# Mutations in a minibinder against porphobilinogen deaminase

The target was porphobilinogen deaminase from a Planctomycetota bacterium.

Target sequence: MTDRLFRLATRASPLALWQARLVAHALRRRHAGLQVTLVPIVSSGDADRSTTLYESSTVGMFVKEIQAAVLSGDADAGVHSCKDLPTASPAGLVLSAMLARADPRDALVGGDLATLPDGALIGTSSLRRQLQLARLRPDLRFAPIRGNVDTRLRKITQGEYQATVLAMAGLTRLGLARSARASALDPFDACVPAPGQGVIAVDCRTSDRRARWLLGAIDHHETRAAATIERAVLAALHGGCSLPLGCYAWREGGRWNLVASLGVDGVIRHRLRIDGTAAELPINAIARLAGR

Starting minibinder sequence: MIKLIFFNKNFYAQLEKFEDDKGNILYILVILYIKDGHLYIREPFIFVDPKGRITRIREFRIIMDEDGYVIYESYELYKFKN

Predicted starting complex, target first:
């Protein structure tokens, strides 16, 4: 009976739980009789105590508690937003599935970029988002915004911020895209998405052949290729949490496409749009983005 | 921090060195190359103690074909006792 049980570690936030339920649904559709349960992991302090040489105060710190639960055997797999994963996974884990990619675009909530008032305050701590929006509207101001999606939307309605930026995938998955009146941002002209944005990634222990088999059935090859290309570029340009990189790859017909945007010294210095084979794109992108 | 970069049409390599206040060193290499139409991605992390001894190496490797299929993926950790 326990060999029909499969446990998914996840953050306890509404979006994280929604993503974990989607993974559970995908697993149940592919494996009759599989009993998939969620193991919510409560973050103890949102990454303020991870002090590795390259991981201090990075997005990867939120991921560590889920990965620890998988490594310890408290769960069979961990569910992540791929954009939150470091390119350097811990030893003993493998990314066994990436689900079909949702809308990778960012969304502006609270108004259209063109119609925001002069000096509008935009809630975001992301340099990737800040620098790309500032390129189009240099008058915008930026400040951190905290809370789950609902809390952030209330802060817009109450006038604390004029707008915020959220991923379209998160809004859509929570059923909020229409009610929030989200304005999708063009993935090249306005805001190039973060590497892996819109992708749900699932890791498990490398030694766990059962978990790898079960998860392999829900892996989406084209999504994995896109994320692999984007994350290879991120890895080569890795600057920790301060690197304002957008990188988005997609297949159209028989060709792969890539757009990227890189901030240097507080401004967008490099923007590119290239195409080619999946194998060529990462090196070609890195060469252009590094200014070499 | 030290950063060294080399690249051409079919190859990219980057080495970064990080050192903490106790003398521990982390080398991060990113190596990409194209061979027979396949992209090889290697990212070794090399951990060195204050006495200059390698204590562990972690590397993940990805091989992706021309069409974007990931055909190989591994995550390896080697620990050294000094």
């Amino acid at each position: 009976m326990t060999d029909r049980l499969f446990r998914l570690a996840t953050r306890a936030s509404p979006l994280a739980l929604w993503q974990a339920r989607l993974v559970a649904h995908a697993l149940r559709r592919r494996h009759a009789g599989l009993q998939v349960t969620l193991v919510p992991i409560v973050s103890s302090g949102d990454a303020d105590r991870s002090t590795t040489l390259y991981e201090s105060s990075t997005v990867g710190m939120f991921v560590k508690e889920i990965q620890a639960a998988v490594l310890s055997g408290d769960a069979d797999a961990g569910v992540h937003s791929c954009k939150d994963l470091p390119t350097a996974s811990p030893a003993g884990l493998v990314l066994s599935a990436m689900l079909a990619r949702a809308d990778p675009r960012d969304a502006l909530v609270g108004g259209d970029l063109a119609t925001l008032p002069d000096g509008a305050l935009i809630g975001t701590s992301s340099l990737r988002r800040q620098l790309q929006l500032a390129r189009l509207r240099p008058d915008l101001r930026f400040a951190p915004i905290r809370g789950n999606v609902d809390t952030r939307l209330r802060k817009i309605t109450q006038g604390e911020y004029q707008a915020t930026v959220l991923a379209m995938a998160g809004l859509t998955r929570l059923g909020l895209a229409r009610s929030a009146r989200a304005s999708a941002l063009d993935p090249f002209d306005a805001c190039v998405p973060a590497p892996g944005q819109g992708v749900i990634a699932v890791d498990c222990r490398t030694s766990d052949r059962r978990a790898r088999w079960l998860l392999g059935a829900i892996d989406h090859h084209e999504t994995r290729a896109a994320a692999t290309i984007e994350r290879a570029v991120l890895a080569a340009l890795h600057g920790g949490c301060s690197l304002p990189l957008g990188c988005y790859a997609w297949r159209e017909g028989g060709r792969w496409n890539l757009v990227a945007s890189l901030g240097v010294d507080g401004v967008i210095r490099h923007r590119l749009r290239i195409d080619g084979t999946a194998a060529e794109l990462p090196i070609n992108a890195i060469a252009r983005l590094a200014g070499r | 921090m030290i950063k060294l970069i080399f690249f051409n049409k079919n190859f990219y390599a980057q080495l970064e060195k990080f050192e903490d206040d106790k003398g521990n060193i982390l080398y991060i290499l990113v190596i990409l190359y194209i061979k027979d139409g396949h992209l090889y991605i290697r990212e070794p992390f090399i951990f060195v103690d204050p006495k200059g001894r390698i204590t562990r190496i972690r590397e993940f490797r990805i091989i992706m074909d021309e069409d974007g299929y990931v055909i190989y993926e591994s995550y390896e950790l080697y620990k050294f006792k000094n």

All structures and binding outcomes described here came from computational prediction, and none was measured.

## E19D/R58Q

Predicted binding by the E19D/R58Q candidate resembled that of its parent, the starting design, which was retained. On the binder's second strand, neither Glu19 nor the shorter aspartate engaged the target consistently. Arg58, on the fifth strand, had only grazed the target loop from Ala88 to Ala91, and glutamine gave up that marginal contact at no apparent cost.

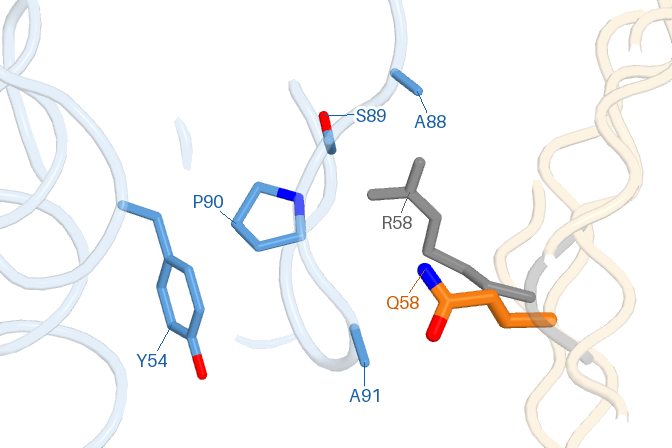
R58Q beside target Tyr54 and Ala88 to Ala91, with the old side chain in gray, the new one in orange and target residues in blue. Each close-up shows one of several predicted models, with close polar atoms joined by dashes; only those that persist from model to model count as bonds in the text.

## I41W

With I41W, the target was predicted to be held far more tightly. Ile41, on the binder's fourth strand, had scarcely reached Thr228 and Ala232 of a target helix. Tryptophan lay against both and extended to target Arg231, Ala235 and the loop residue Thr87. Its broad indole ring probably filled space left open over the small alanine side chains. This candidate became the parent.

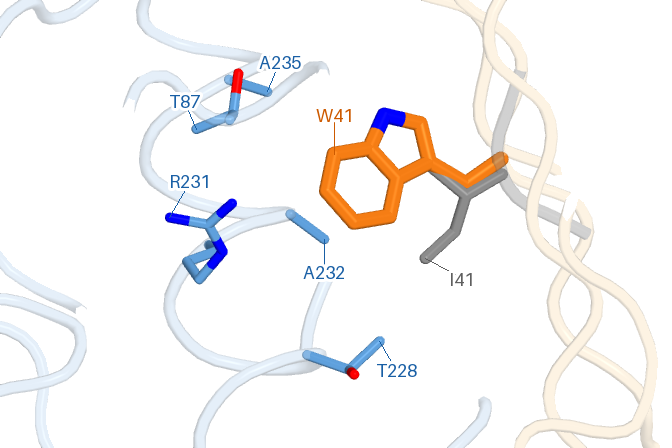
I41W with target Thr87, Thr228, Arg231, Ala232 and Ala235.

## E16A/L39I

Against the parent, E16A/L39I roughly tied on predicted affinity and was not kept. On the binder's second strand, Ala16 still touched target His238 but lacked the glutamate's hydrogen bond to it. On the fourth, Ile39 preserved the leucine's contacts with target Ala279 and Pro282 while losing Ile283, and binder Met64 gained target Ala225. These changes were either minor or offset one another.

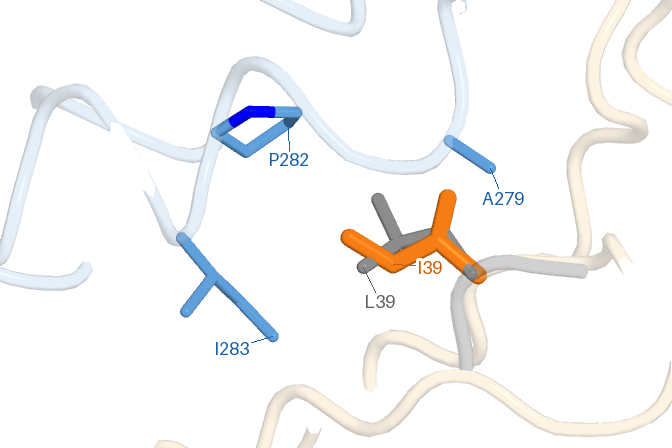
L39I with target Ala279, Pro282 and Ile283.

## D65E/E73D

As a result of D65E/E73D, predicted affinity fell sharply, and the candidate was discarded. In the parent, loop residue Asp65 had brushed target Ala279 and Ala278, while Glu73, on the sixth strand, rested against target Val94 and formed a salt bridge with Arg224. The candidate could not be placed reliably on the target. A shorter aspartate at 73 may have fallen short of its partners, but the effects of the two mutations could not be separated.

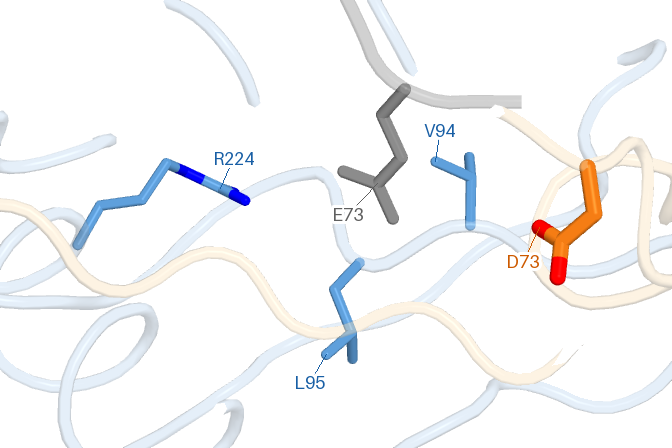
E73D laid onto the parent's pose, with target Val94, Leu95 and Arg224.

## Y12F/E73Q

Modelled binding by Y12F/E73Q surpassed that of the parent, and both mutations were carried forward. On the binder's second strand, Phe12 remained against target Ala236 and Ile286, although the tyrosine's hydrogen bond to the Ala236 backbone was gone. Binder Gln73 stayed on target Val94 and exchanged the Arg224 salt bridge for a hydrogen bond to the Leu95 backbone. Binder Phe18 also met target Leu53.

The salt bridge was thus dispensable here. Glutamine keeps the length of glutamate and can donate a hydrogen bond, which may have suited this target strand, though neither mutation could be credited alone.

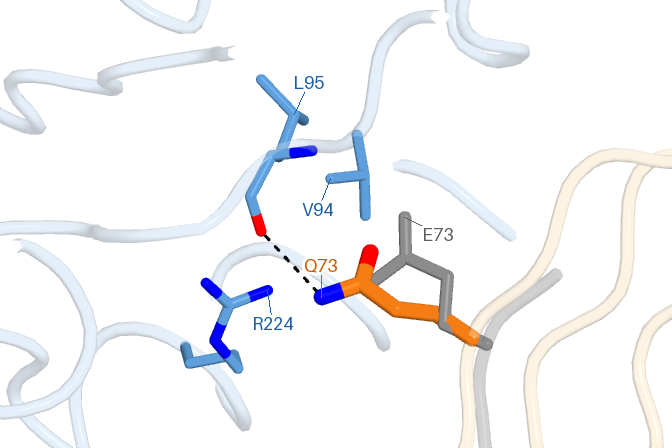
E73Q with target Val94, Leu95 and Arg224.

## L39K

With L39K, the target was expected to be held far more weakly, so the parent stood. Binder Leu39 had nestled against target Ala279 and Pro282, whereas the lysine candidate yielded no trustworthy arrangement of the complex. The likely difficulty was the cost of burying a charged amine against nonpolar side chains.

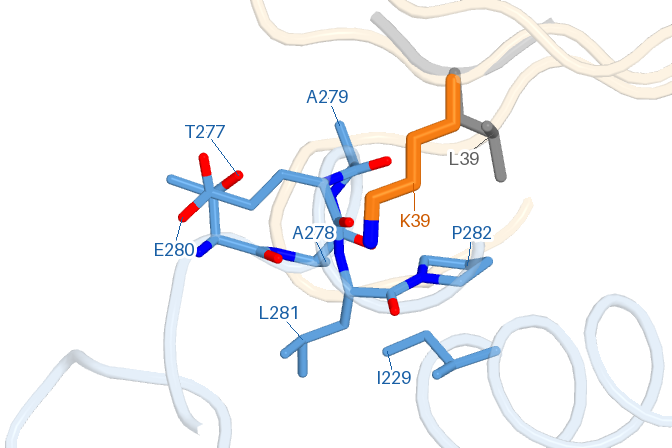
L39K laid onto the parent's pose, with target Ile229 and Thr277 to Pro282.

## E16N

The E16N candidate was about level with the parent on computed affinity and was set aside. Binder Glu16 had by now only a faint contact with target His238, and asparagine made an equally faint one with Gly239. Elsewhere, binder Tyr75 gained target Val94. As the earlier alanine had suggested, position 16 seemed to contribute little.

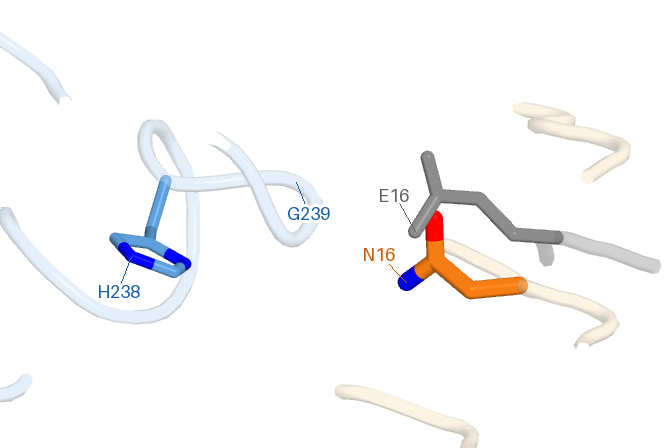
E16N with target His238 and Gly239.

## L39M

Predicted affinity held after L39M, and the parent kept its leucine. Methionine covered the same target residues, Ala279 and Pro282, while contact with target Ile283 passed from binder Leu32 to Phe12. Taken with the isoleucine and lysine candidates, this suggested that position 39 depended more on hydrophobicity than on exact shape.

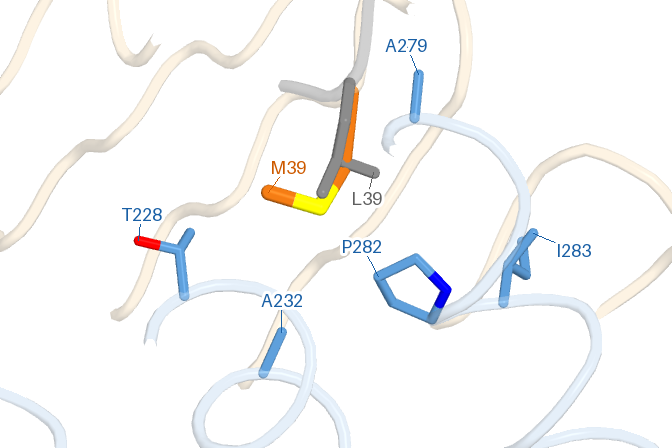
L39M with target Thr228, Ala232, Ala279, Pro282 and Ile283.

## E66P/V70E

Predicted binding by E66P/V70E trailed that of the parent, and these binder loop mutations were dropped. Pro66 preserved both the contact with target Thr277 and the main-chain hydrogen bond with Ala278. Val70 had lain against target Arg224 and Thr228; glutamate stayed against the arginine, formed a salt bridge with it and hydrogen-bonded to the threonine.

However, binder Met64 lost target Ile229, and binder Gln73 lost its bond to target Leu95. The new polar interactions may not have repaid those losses and the cost of stripping water from a carboxylate, although proline could also have strained the loop.

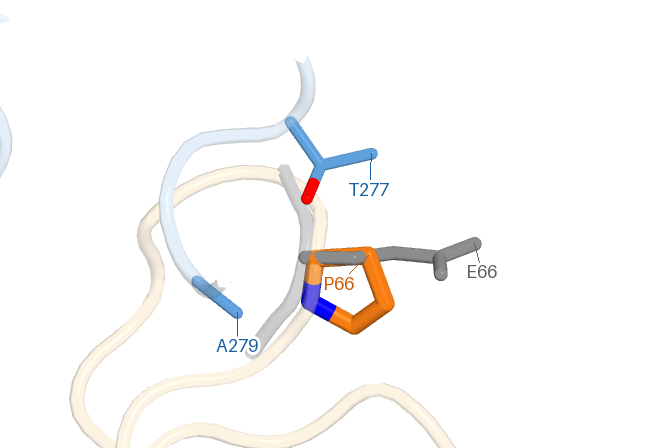
E66P with target Thr277 and Ala279.

## Y33E/W41F

With Y33E/W41F, the target was predicted to be held more weakly, and the parent was retained. Position 33, on the binder's third strand, only skimmed target Ile283 as either residue. Phe41 kept target Ala232 and Ala235 but no longer reached Thr87, Thr228 or Arg231. Elsewhere, binder Leu32 gained target Ile286, binder Tyr75 hydrogen-bonded to the backbone of target Ala91, and binder Phe18 lost target Leu53. The smaller ring at 41 was the likelier cause, though it was not tested alone.

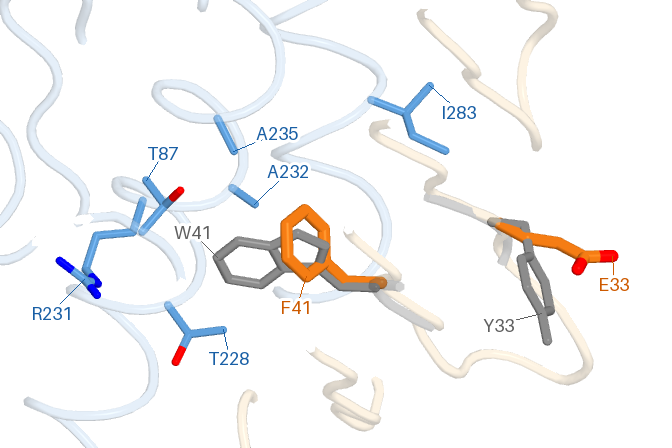
Y33E/W41F with target Thr87, Thr228, Arg231, Ala232, Ala235 and Ile283.

## W41L/Y69N

Against the parent, W41L/Y69N lost heavily on predicted affinity and was rejected. Of the tryptophan's target partners, Leu41 retained only Ala232. In the binder loop, Asn69 failed to maintain the tyrosine's contact with target His221. Both losses may have mattered, but the result fitted a preference for a large aromatic surface at position 41.

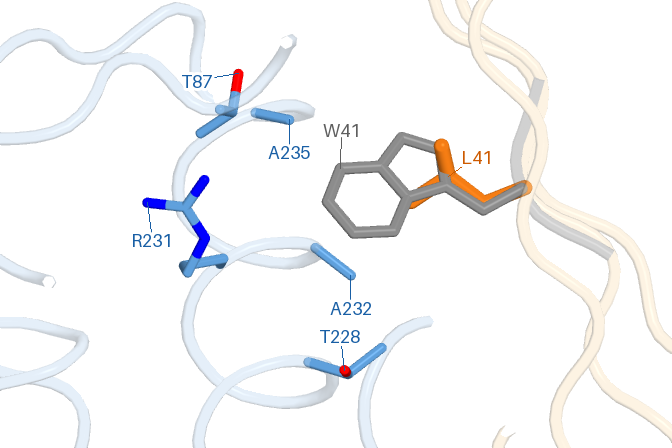
W41L with target Thr87, Thr228, Arg231, Ala232 and Ala235.

## Q14R/Y75A

As a result of Q14R/Y75A, computed affinity increased greatly, and the candidate became the parent. Gln14, on the binder's second strand, had hydrogen-bonded to the backbone of target Ala236. Arginine bonded to the backbones of Ala235, Ala236 and His238 and lay against that histidine. Its guanidinium group plausibly suited the end of this helix, where carbonyl oxygens tend to lack partners.

On the sixth strand, Tyr75 had rested on target Pro90 and Ala91. Alanine instead met Ser89 and formed a main-chain hydrogen bond with Gly92, perhaps because removing the ring let the backbones approach. Binder Phe60 also gained target Ser89, while binder Val30 lost target Ala236. Either mutation, or both, could have produced the improvement.

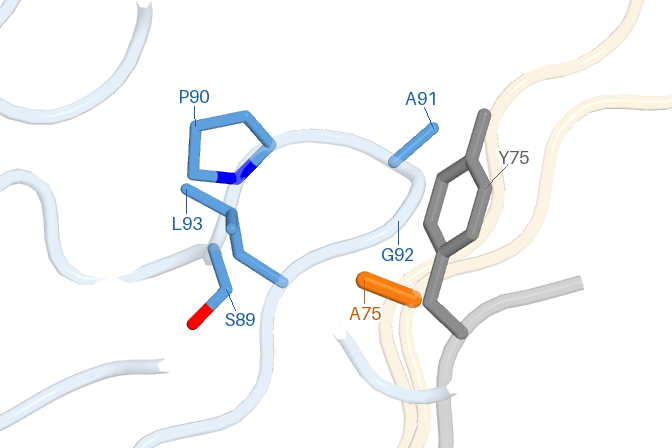
Y75A with target Ser89, Pro90, Ala91, Gly92 and Leu93.

## H38N

Modelled binding by H38N was much like that of the parent, and the mutation was not adopted. Histidine and asparagine at this position on the binder's fourth strand each made only glancing contact with target Ala279, consistent with a peripheral role.

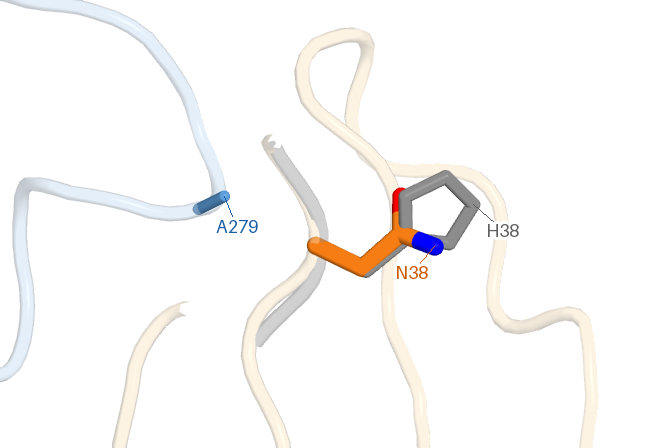
H38N with target Ala279.

## I34L/Y69R

With I34L/Y69R, the target was expected to be held about as tightly, leaving the parent unchanged. On the binder's third strand, Leu34 kept the isoleucine's contacts with target Glu280 and Ile283 and added Ala279. Binder Arg69 lay against target His221 as tyrosine had. Unlike the earlier asparagine, arginine was apparently long enough to reach it.

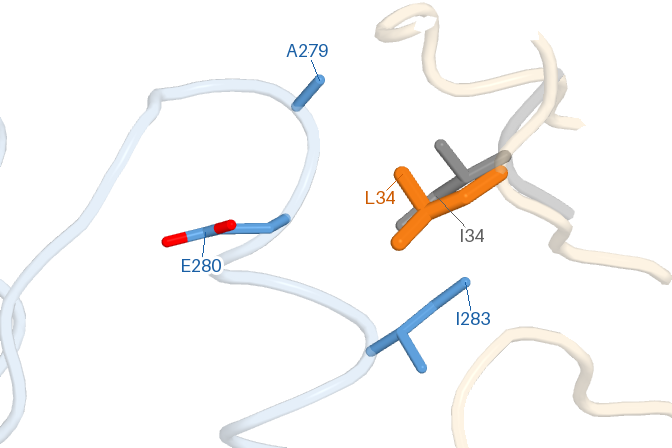
I34L with target Ala279, Glu280 and Ile283.

## D20K

The D20K candidate approximately tied with the parent on predicted affinity and was not carried forward. Asp20, on the binder's second strand, had touched target Leu53, whereas lysine found no lasting partner. A contact between a charged group and a leucine probably offered little to lose.

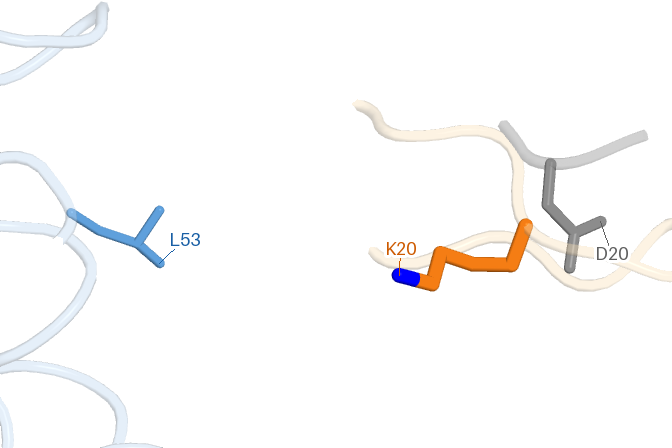
D20K with target Leu53.

## M64N

Following M64N, predicted affinity dropped steeply, and the parent was kept. Met64, on the binder's fifth strand, had fitted among target Thr228, Ile229 and Ala278. No dependable binding geometry emerged with asparagine. Being shorter and polar, it presumably could not fill this largely nonpolar site.

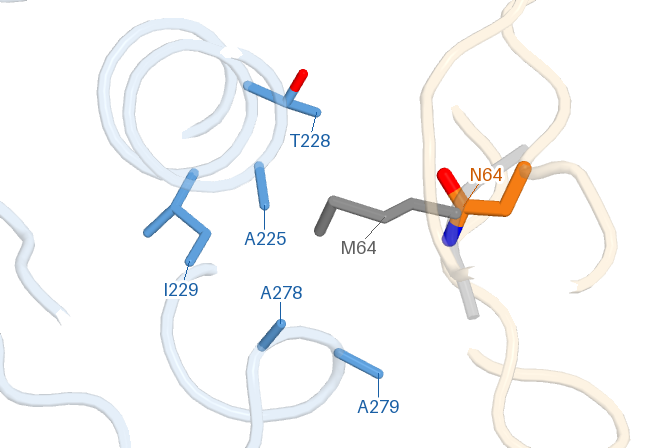
M64N laid onto the parent's pose, with target Ala225, Thr228, Ile229, Ala278 and Ala279.

## Y12F/Q14R/I41W/E73Q/Y75A

The best design overall combined I41W, Y12F/E73Q and Q14R/Y75A. It was predicted to bind far better than the starting design, and its interface was modelled with confidence.

Final sequence: MIKLIFFNKNFFARLEKFEDDKGNILYILVILYIKDGHLYWREPFIFVDPKGRITRIREFRIIMDEDGYVIYQSAELYKFKN

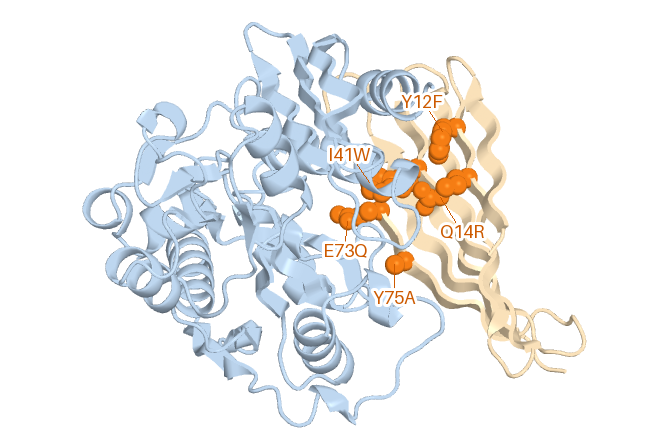
The whole final complex, with the target in pale blue, the binder in pale orange and the side chains that differ from the start as orange spheres.

The predictions favored a binder whose strands laid hydrophobic side chains across the target's helices. The clearest preferences, each supported by a single mutation, were tryptophan at binder position 41 over target Thr228 to Ala235, methionine at 64 beside target Ile229, and a nonpolar residue such as leucine or methionine at 39 against target Ala279 and Pro282.

Around this core, the favored designs made hydrogen bonds to the target's backbone: binder Arg14 to the helix end around Ala236, Gln73 to target Leu95, and the main chain of a small Ala75 to target Gly92. Binder Phe12 supplied an aromatic contact with target Ala236 and Ile286. These residues arrived in pairs, so their individual contributions remained uncertain. Binder positions 16, 19, 20, 34, 38 and 58 tolerated the replacements tried, and 69 accepted arginine.

The predictions argued against lysine at 39, a short polar residue at 64 and smaller side chains at 41. D65E/E73D and E66P/V70E were also disfavored, the latter despite a new salt bridge to target Arg224.